The target is a helix-turn-helix DNA binding domain protein from unclassified Caudoviricetes.

Target sequence: MKDTEKFVYRYLLKLAAPMKVSKYDTNCMALAAQFVAAFPGYAPDFADLLNTRTRLRIVLVKLAERGIIRSHWTRGYGAVEFWVE

Starting antibody, with VH and VL each numbered sequentially: VH: EVQLVQSGAEVKKPGESLRISCKGSGYDLIFALSEWVRQMPGKGLEWMGDIIIFFDFINYSPSFQGHVTISADKSISTAYLQWSSLKASDTAMYYCARYKQRYRSGDYYWGQGTLVTVSS VL: DIVMTQTPLSLPVTPGEPASISCKSSQSLFDSVDGSDAVTWYLQKPGQSPQLLIYWASNRYSGVPDRFSGSGSGTDFTLKISRVEAEDVGVYYCQNTLSNVDTFGQGTKLEIK

The predicted pose of the binder on its target:
């Protein structure tokens, strides 16, 4: 299990509500900032922060595809929700 | 009903090893965040670290890193806290807690505590 | 590490009166993904394991009486008991649940005068 996957799963366990991810990816940017704070050598500049955001979004999708976390897409809402069941 | 059952009280001497346990029952809690909390006599709660048993993902408090070992056996839904060489300052009550996140609430379960006494 | 500082450390109260406990964090506990603050409150009654009261700053855990409420944001948080009862005696703890290191405050001992 990769550090990004473990971090995402532990984070989702702590949330009171599903994590919403829209096409603007604002919540994945916030999560990337938290990940970099926990692993300060991971992304020393802004370009690496953007790459981390993209990687964490992919992690959410892959964890959901593997059935490790749940997801729900709401077409009219424009967001995917992710949570630990 | 979900329960966390901790191993019994221990009386030990300095330098001895010890492993205490926290077993989940009623539900399979290997996906939950499993925490260890120390409470020295007359003192407050101290977060020692946690583990997600299924992933073997362990986080330590810097104050406890290298002083204790957190581990698990997922086949029996059990988390462990272990010392290779006990000190008198390890005398405390040790609690385990697990929370099983449902996306609309944070359900918490606490063990009954394990009293560890280390004295010559 | 985020330091959680509670005041007061000892709180004598007459039954039926309100009580208020402050918890201040060394860094903001606000989580923009959740839209609230990652602070958790517990009560440890004499001789018992801790019990969860409030999670995510203001949400009462199941079975917690409505006389308990949590509030605050950023770095300043408060647990209030609107009317203290004898069964509320014990030590109250706040905890940072935002970071990878989930530190506790020192505790506030609530006692009946």

All structures and binding outcomes here come from computation, and none is measured.

## Mutant 1: CDR-H3 and CDR-L3

What happens with VH Y99L and VL L98I?

Prediction: The pair is harmless, scoring about level with the parent sequence, which is kept. VH Y99 only grazes target L13 and K14, whereas leucine packs against both, as VH L33 now does too. VL I98 stays peripheral. The added packing brings no clear computed gain.

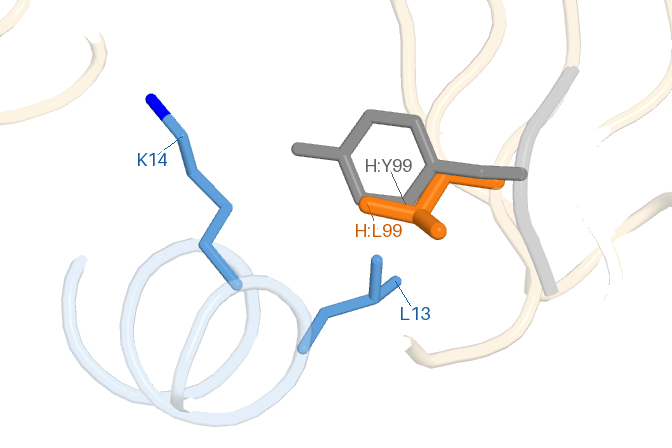
VH Y99L beside target L13 and K14, with the old side chain gray, the new one orange and target residues blue. In every panel, a dashed line is a polar contact in that particular model; some don't hold up in repeat predictions, and the text doesn't count them.

## Mutant 2: Two aromatic positions

How does the antibody fare with VH F55G and Y103W?

Prediction: The modelled interaction gets weaker, and both edits are dropped. In the parent sequence, VH F55 rests on target M1, Y9 and I68, and VH Y103 on target A17, P18 and W83. Glycine gives up the first patch, and tryptophan may crowd the second, but the mutant cannot be placed reliably enough to tell.

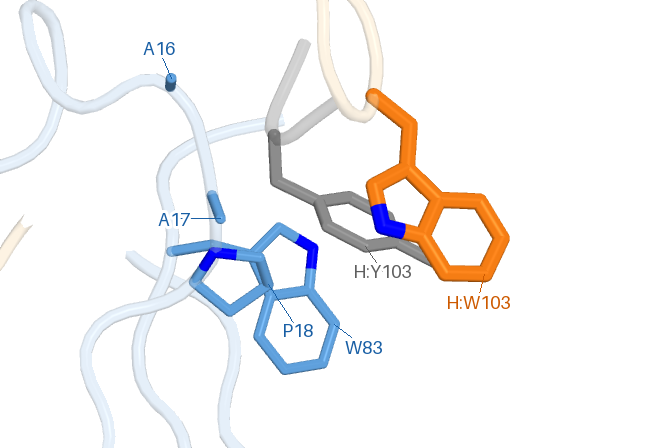
VH Y103W with target A16, A17, P18 and W83.

## Mutant 3: A branch and two acids

What follows from VH L33I with VL Y55D and S99E?

Prediction: This mutant scores far below the parent sequence and is discarded. VH L33 normally lies against target R10, VL S99 makes a backbone hydrogen bond to target K14, and framework VL Y55 has no lasting contact. No dependable binding geometry emerges, so the cause stays open.

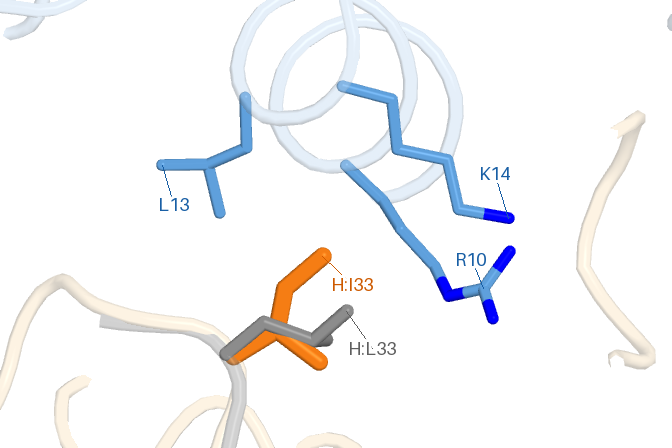
VH L33I, overlaid on the earlier design's pose, with target R10, L13 and K14.

## Mutant 4: Polar residues in CDR-H2

What do VH F57D and N59H change?

Prediction: Predicted affinity holds about steady, and the parent sequence stays. VH F57 packs on target K6 and R10. Aspartate keeps the first contact and forms a salt bridge with the second, to which VH H59 also hydrogen-bonds. However, VL D102 loses its own bridge to target R10, so the arginine may simply be trading partners.

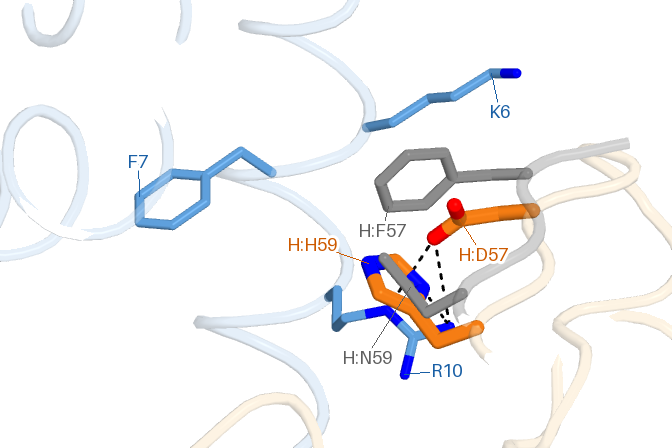
VH F57D and N59H with target K6, F7 and R10.

## Mutant 5: Three aspartates

What if VH D50K is combined with VL D31N and D34Y?

Prediction: The calculation strongly disfavors the set, and it is rejected. In the parent sequence, VH D50 pairs with target R10, VL D31 hydrogen-bonds to target Y11 and Q34, and VL D34 to the backbone of target A16. A lysine facing arginine plausibly causes repulsion, although the mutant's placement is uncertain and any of the edits could contribute.

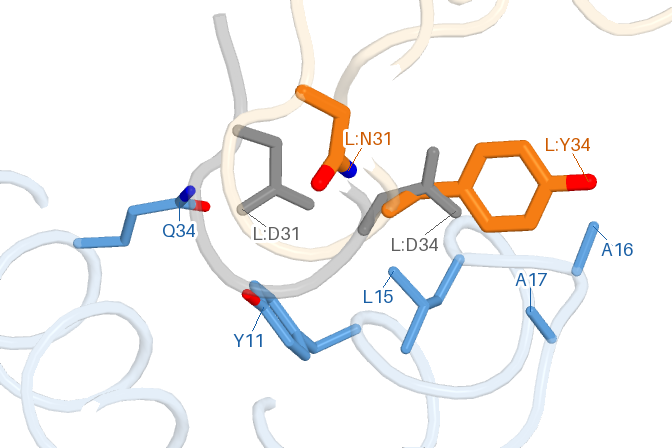
VL D34Y and D31N with target Y11, L15, A16, A17 and Q34.

## Mutant 6: Around the target's basic residues

Where do VH L33H, VH F57I and VL T97Q lead?

Prediction: The modelled interaction gets much weaker, so none is kept. VH L33 and F57 both touch target R10 in the parent sequence, while VL T97 makes a backbone hydrogen bond to target K14. Reshaping all three may spoil the fit around these long side chains, but no trustworthy structure confirms this.

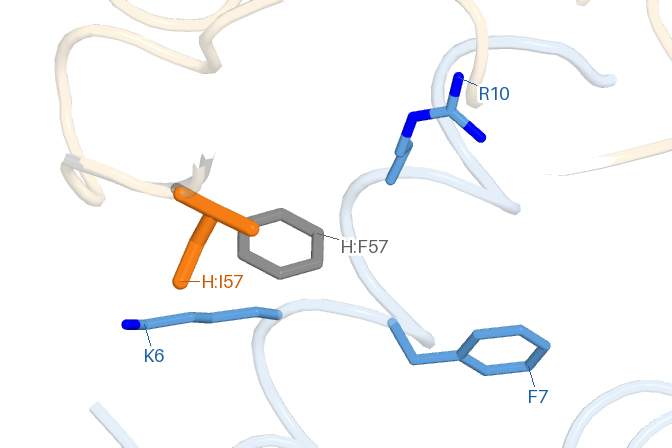
VH F57I, superimposed on the earlier design's pose, with target K6, F7 and R10.

## Mutant 7: Three loops

How do VH F31I, VH Y99W and VL D102Q score?

Prediction: They score below the parent sequence and are set aside. Glutamine cannot reproduce the salt bridges from VL D102 to target R10 and K14, which is one possible cause. VH F31 also has a backbone hydrogen bond to target Y9, and tryptophan adds bulk near target L13. The mutant's own contacts are unresolved.

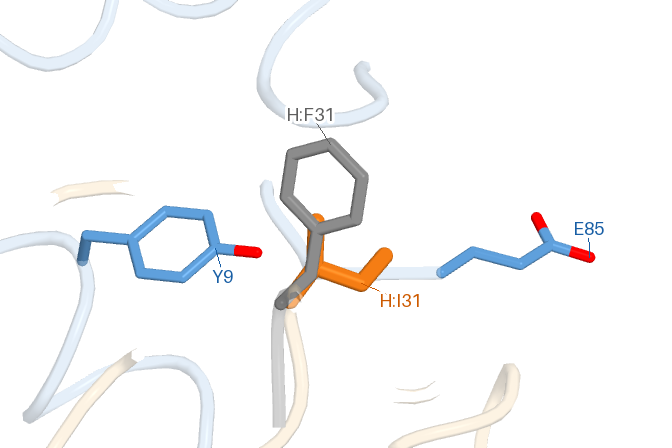
VH F31I with target Y9 and E85.

## Mutant 8: CDR-H1 and CDR-H2

What is the effect of VH L33F and D56N?

Prediction: The pair is predicted to be harmful and is dropped, with no convincing bound arrangement. A rigid ring may fit poorly where VH L33 meets target R10, and asparagine removes a negative charge near target K6. Every replacement of VH L33 so far scores lower, though always alongside other edits.

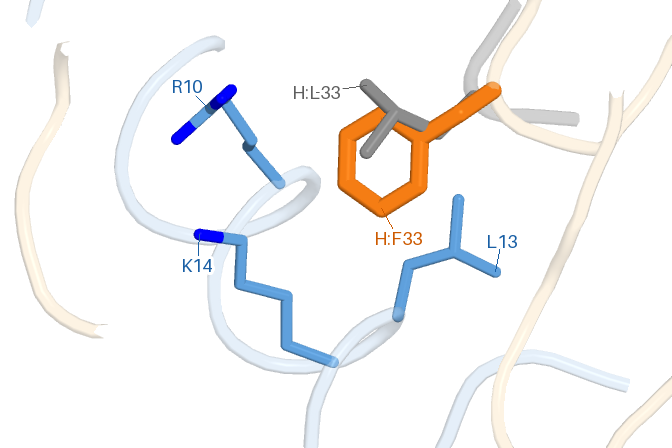
VH L33F with target R10, L13 and K14.

## Mutant 9: A tyrosine and two arginines

What comes of VH F57Y, Q101R and Y103R?

Prediction: Predicted affinity is higher, and this mutant becomes the parent sequence. VH Y57 retains target K6 and R10 and adds F7. Where VH Q101 made only glancing contact, arginine hydrogen-bonds to the backbone of target L12, L13 and L15 and packs on L13 and V84. Carbonyls at a helix end are natural partners for this positive side chain.

VH R103 keeps tyrosine's packing on target P18 and W83, gives up A17 and gains a salt bridge to E81. All three edits add contacts, so none can claim the gain alone.

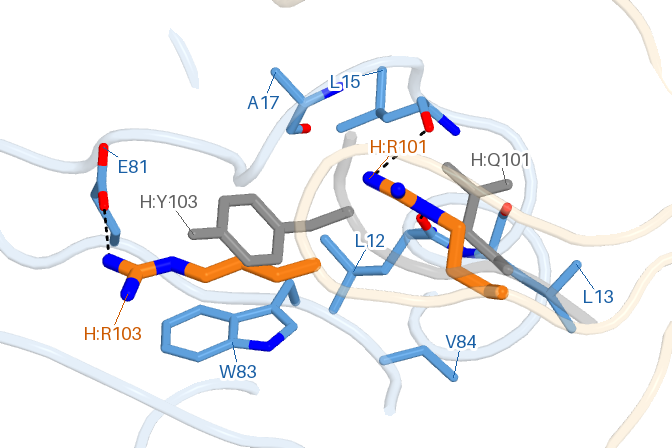
VH Y103R and Q101R with target L12, L13, L15, A17, E81, W83 and V84.

## Mutant 10: Longer side chains in CDR-H2

Do VH F55W and N59Q make a difference?

Prediction: The calculation is essentially indifferent, and the parent sequence remains. VH W55 still covers target M1 and Y9, exchanging contact with K6 for I68. VH Q59 lies against target R10 just as asparagine does. Both positions appear to tolerate extra size without profiting from it.

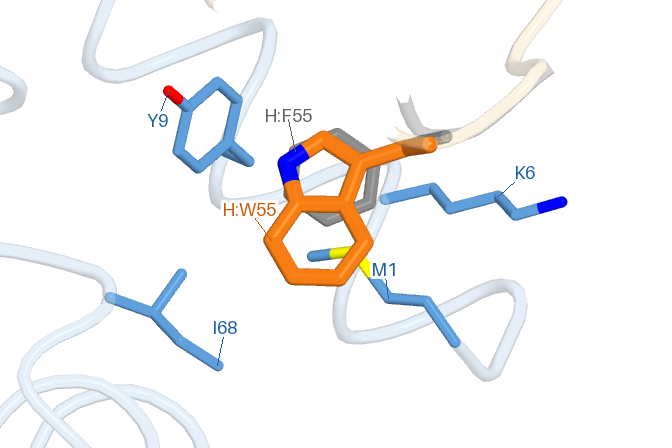
VH F55W with target M1, K6, Y9 and I68.

## Mutant 11: Polarity swaps

What results from VH I52E, VH R102F and VL L98Q?

Prediction: Predicted affinity is far lower, and the edits are abandoned. VH I52 packs on target Y9 and R10, while the other two positions only skim the target. Burying a charge in place of isoleucine could be costly even near an arginine, but the mutant has no reliable structure to check.

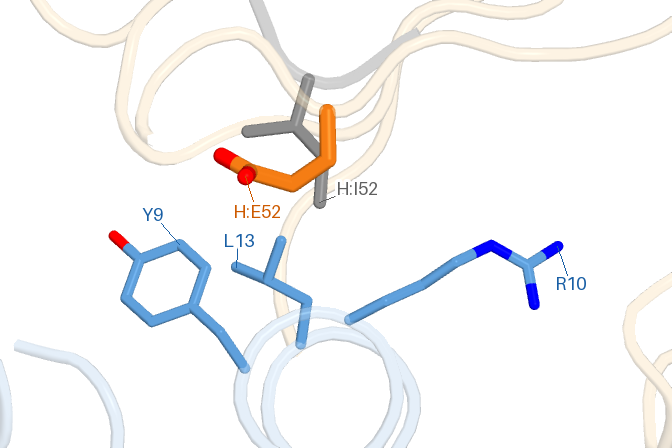
VH I52E with target Y9, R10 and L13.

## Mutant 12: Neighbors of target R10

How does the interface respond to VH D50E, VH Y57P and VL N100Q?

Prediction: The modelled interaction weakens sharply, and the parent sequence is retained. VH D50 forms a salt bridge and VL N100 a hydrogen bond with target R10, which VH Y57 packs against. Lengthening the polar partners may misalign them, and proline removes the ring and constrains the backbone. With the binding mode unclear, these remain guesses.

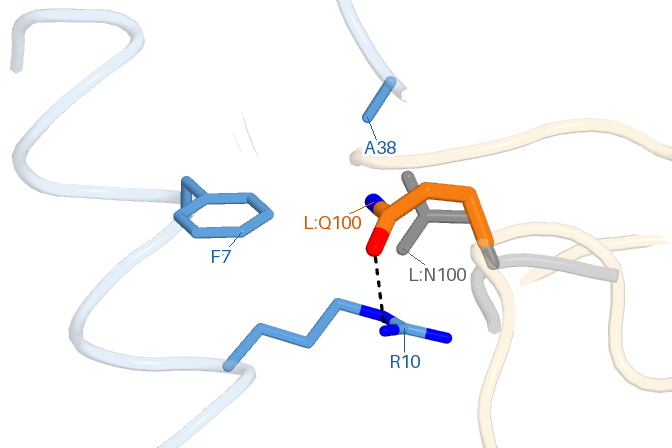
VL N100Q with target F7, R10 and A38.

## Mutant 13: A threonine and a glutamate

What do VH R103T and VL D31E do together?

Prediction: The pair is disfavored by the calculation and is not adopted. Threonine loses the packing of VH R103 on target P18 and W83 and its bridge to E81, while VH R101 lets go of target L13. VL E31 keeps the hydrogen bond to target Y11 and adds packing on Y11 and L15. The lost contacts point toward the threonine as the likelier cause.

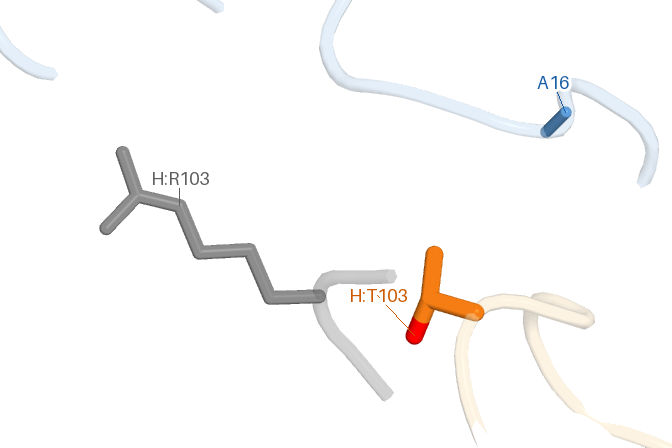
VH R103T near target A16, with the old binder overlaid on the new pose.

## Mutant 14: A tyrosine and a glutamate

What if VL D31E is paired with VH R104Y?

Prediction: This mutant scores above the parent sequence and replaces it. The longer VL E31 again packs on target Y11 and L15, and VL D34 again gains contact with target A16 and the A17 backbone. VH Y104 keeps target P18 and trades the E81 salt bridge for packing on A17. VL D102 loses its bridge to target R10. Since both mutants contain VL E31, the contrast with mutant 13 suggests that VH R103 is worth keeping.

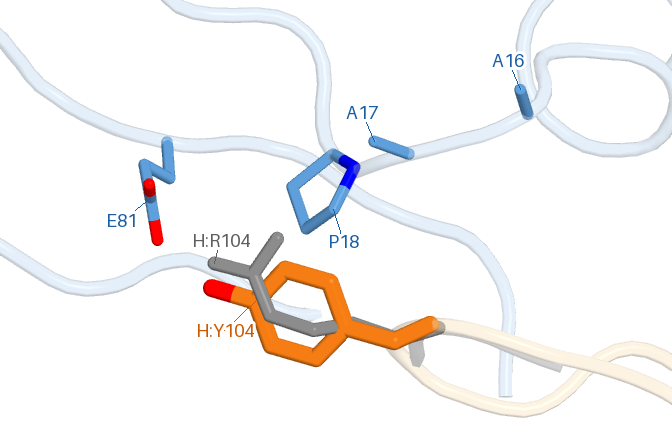
VH R104Y with target A16, A17, P18 and E81.

## Mutant 15: The periphery

What changes with VH Y108Q and VL S36T?

Prediction: The edits are predicted to be harmless but offer no advantage, so they are left out. Neither residue at VH 108 holds a contact with the target, and threonine at VL 36 merely brushes target A16, as serine does.

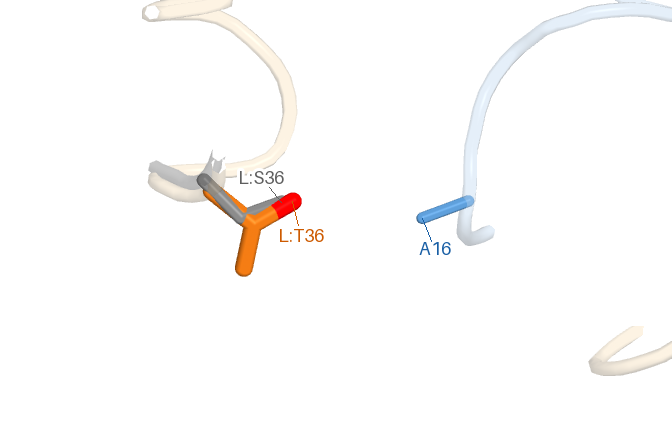
VL S36T beside target A16.

## Mutant 16: A leucine and an arginine

How do VH F55L and the reversion Y104R fare?

Prediction: The modelled interaction gets stronger, making this the parent sequence. VH L55 loses target I68 but preserves packing on M1, K6 and Y9 and the backbone hydrogen bond to K6, so a ring seems unnecessary. VH R104 releases target A17 and restores the E81 salt bridge. The gain cannot be split between the two edits.

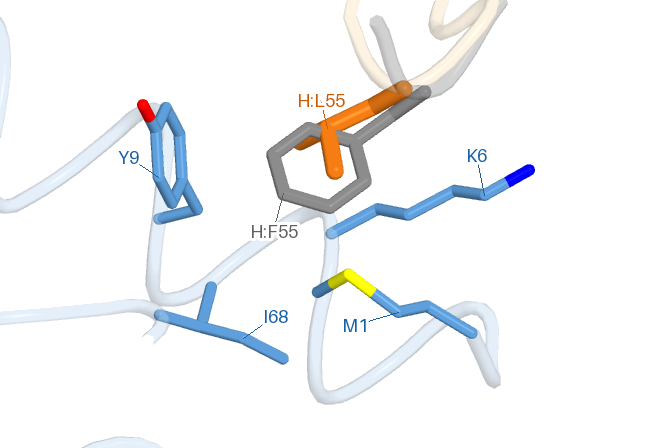
VH F55L with target M1, K6, Y9 and I68.

## Mutant 17: A tyrosine and a methionine

What happens when VH R104Y comes with VL A38M?

Prediction: Predicted affinity is lower, and the parent sequence stands. Tyrosine replaces the salt bridge to target E81 with a hydrogen bond. Methionine reaches target L15, which alanine does not, but VL D34 loses its contacts with target L15 and A17. Because VH Y104 also appears in the favored mutant 14, crowding by methionine is a plausible contributor.

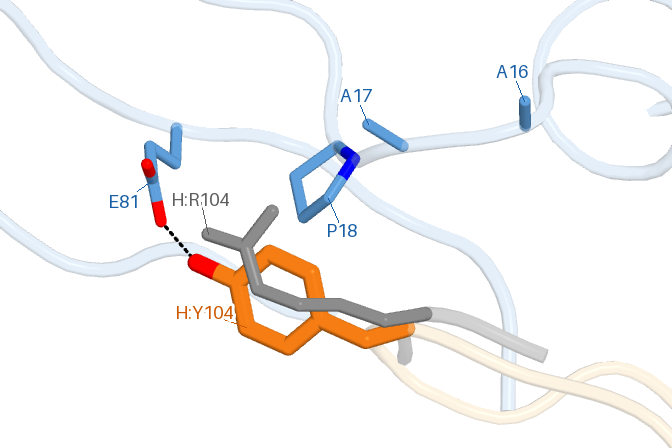
VH R104Y with target A16, A17, P18 and E81.

## What the predictions favor

Mutant 16 is the best design, carrying VH F55L, F57Y, Q101R and Y103R and VL D31E. Its predicted binding is far better than that of the starting antibody, with moderate confidence in the modelled interface.

Final sequence: VH: EVQLVQSGAEVKKPGESLRISCKGSGYDLIFALSEWVRQMPGKGLEWMGDIIIFLDYINYSPSFQGHVTISADKSISTAYLQWSSLKASDTAMYYCARYKRRRRSGDYYWGQGTLVTVSS VL: DIVMTQTPLSLPVTPGEPASISCKSSQSLFESVDGSDAVTWYLQKPGQSPQLLIYWASNRYSGVPDRFSGSGSGTDFTLKISRVEAEDVGVYYCQNTLSNVDTFGQGTKLEIK

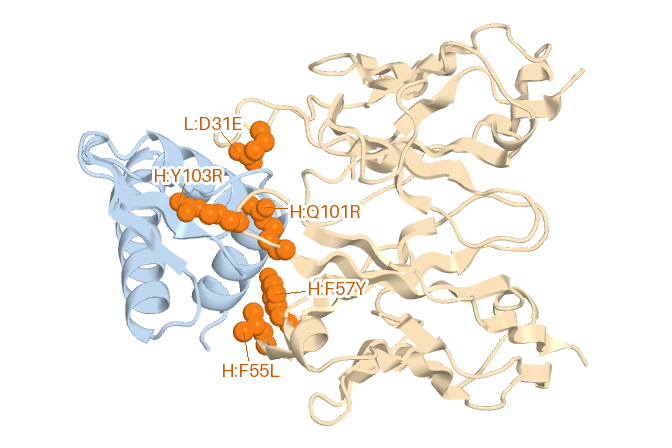
The final complex, with the target pale blue, the binder pale orange and side chains that differ from the start as orange spheres.

Along the target's helix from K6 to K14, the predictions favor acids for the basic residues: VH D50 for target R10 and VL D102 for target K14, supported by hydrogen bonds from VL T97, S99 and N100. Hydrophobic VH L33, I52 and L55 and aromatic VH Y57 supply the surrounding packing.

At the helix end and the following loop, the favored design offers the target backbone hydrogen bonds from VH R101 and VL D34, while VL E31 reaches target Y11 and L15. Near target P18, E81 and W83, arginines at VH 103 and 104 combine packing with complementary charge, with better support for VH R103.

The calculations suggest avoiding changes to VH D50, loss of the acid at VL 102, a charge at VH 52, glycine at VH 55, proline at VH 57, a short side chain at VH 103 and bulk at VL 38. Each warning is an inference from edits made in combination.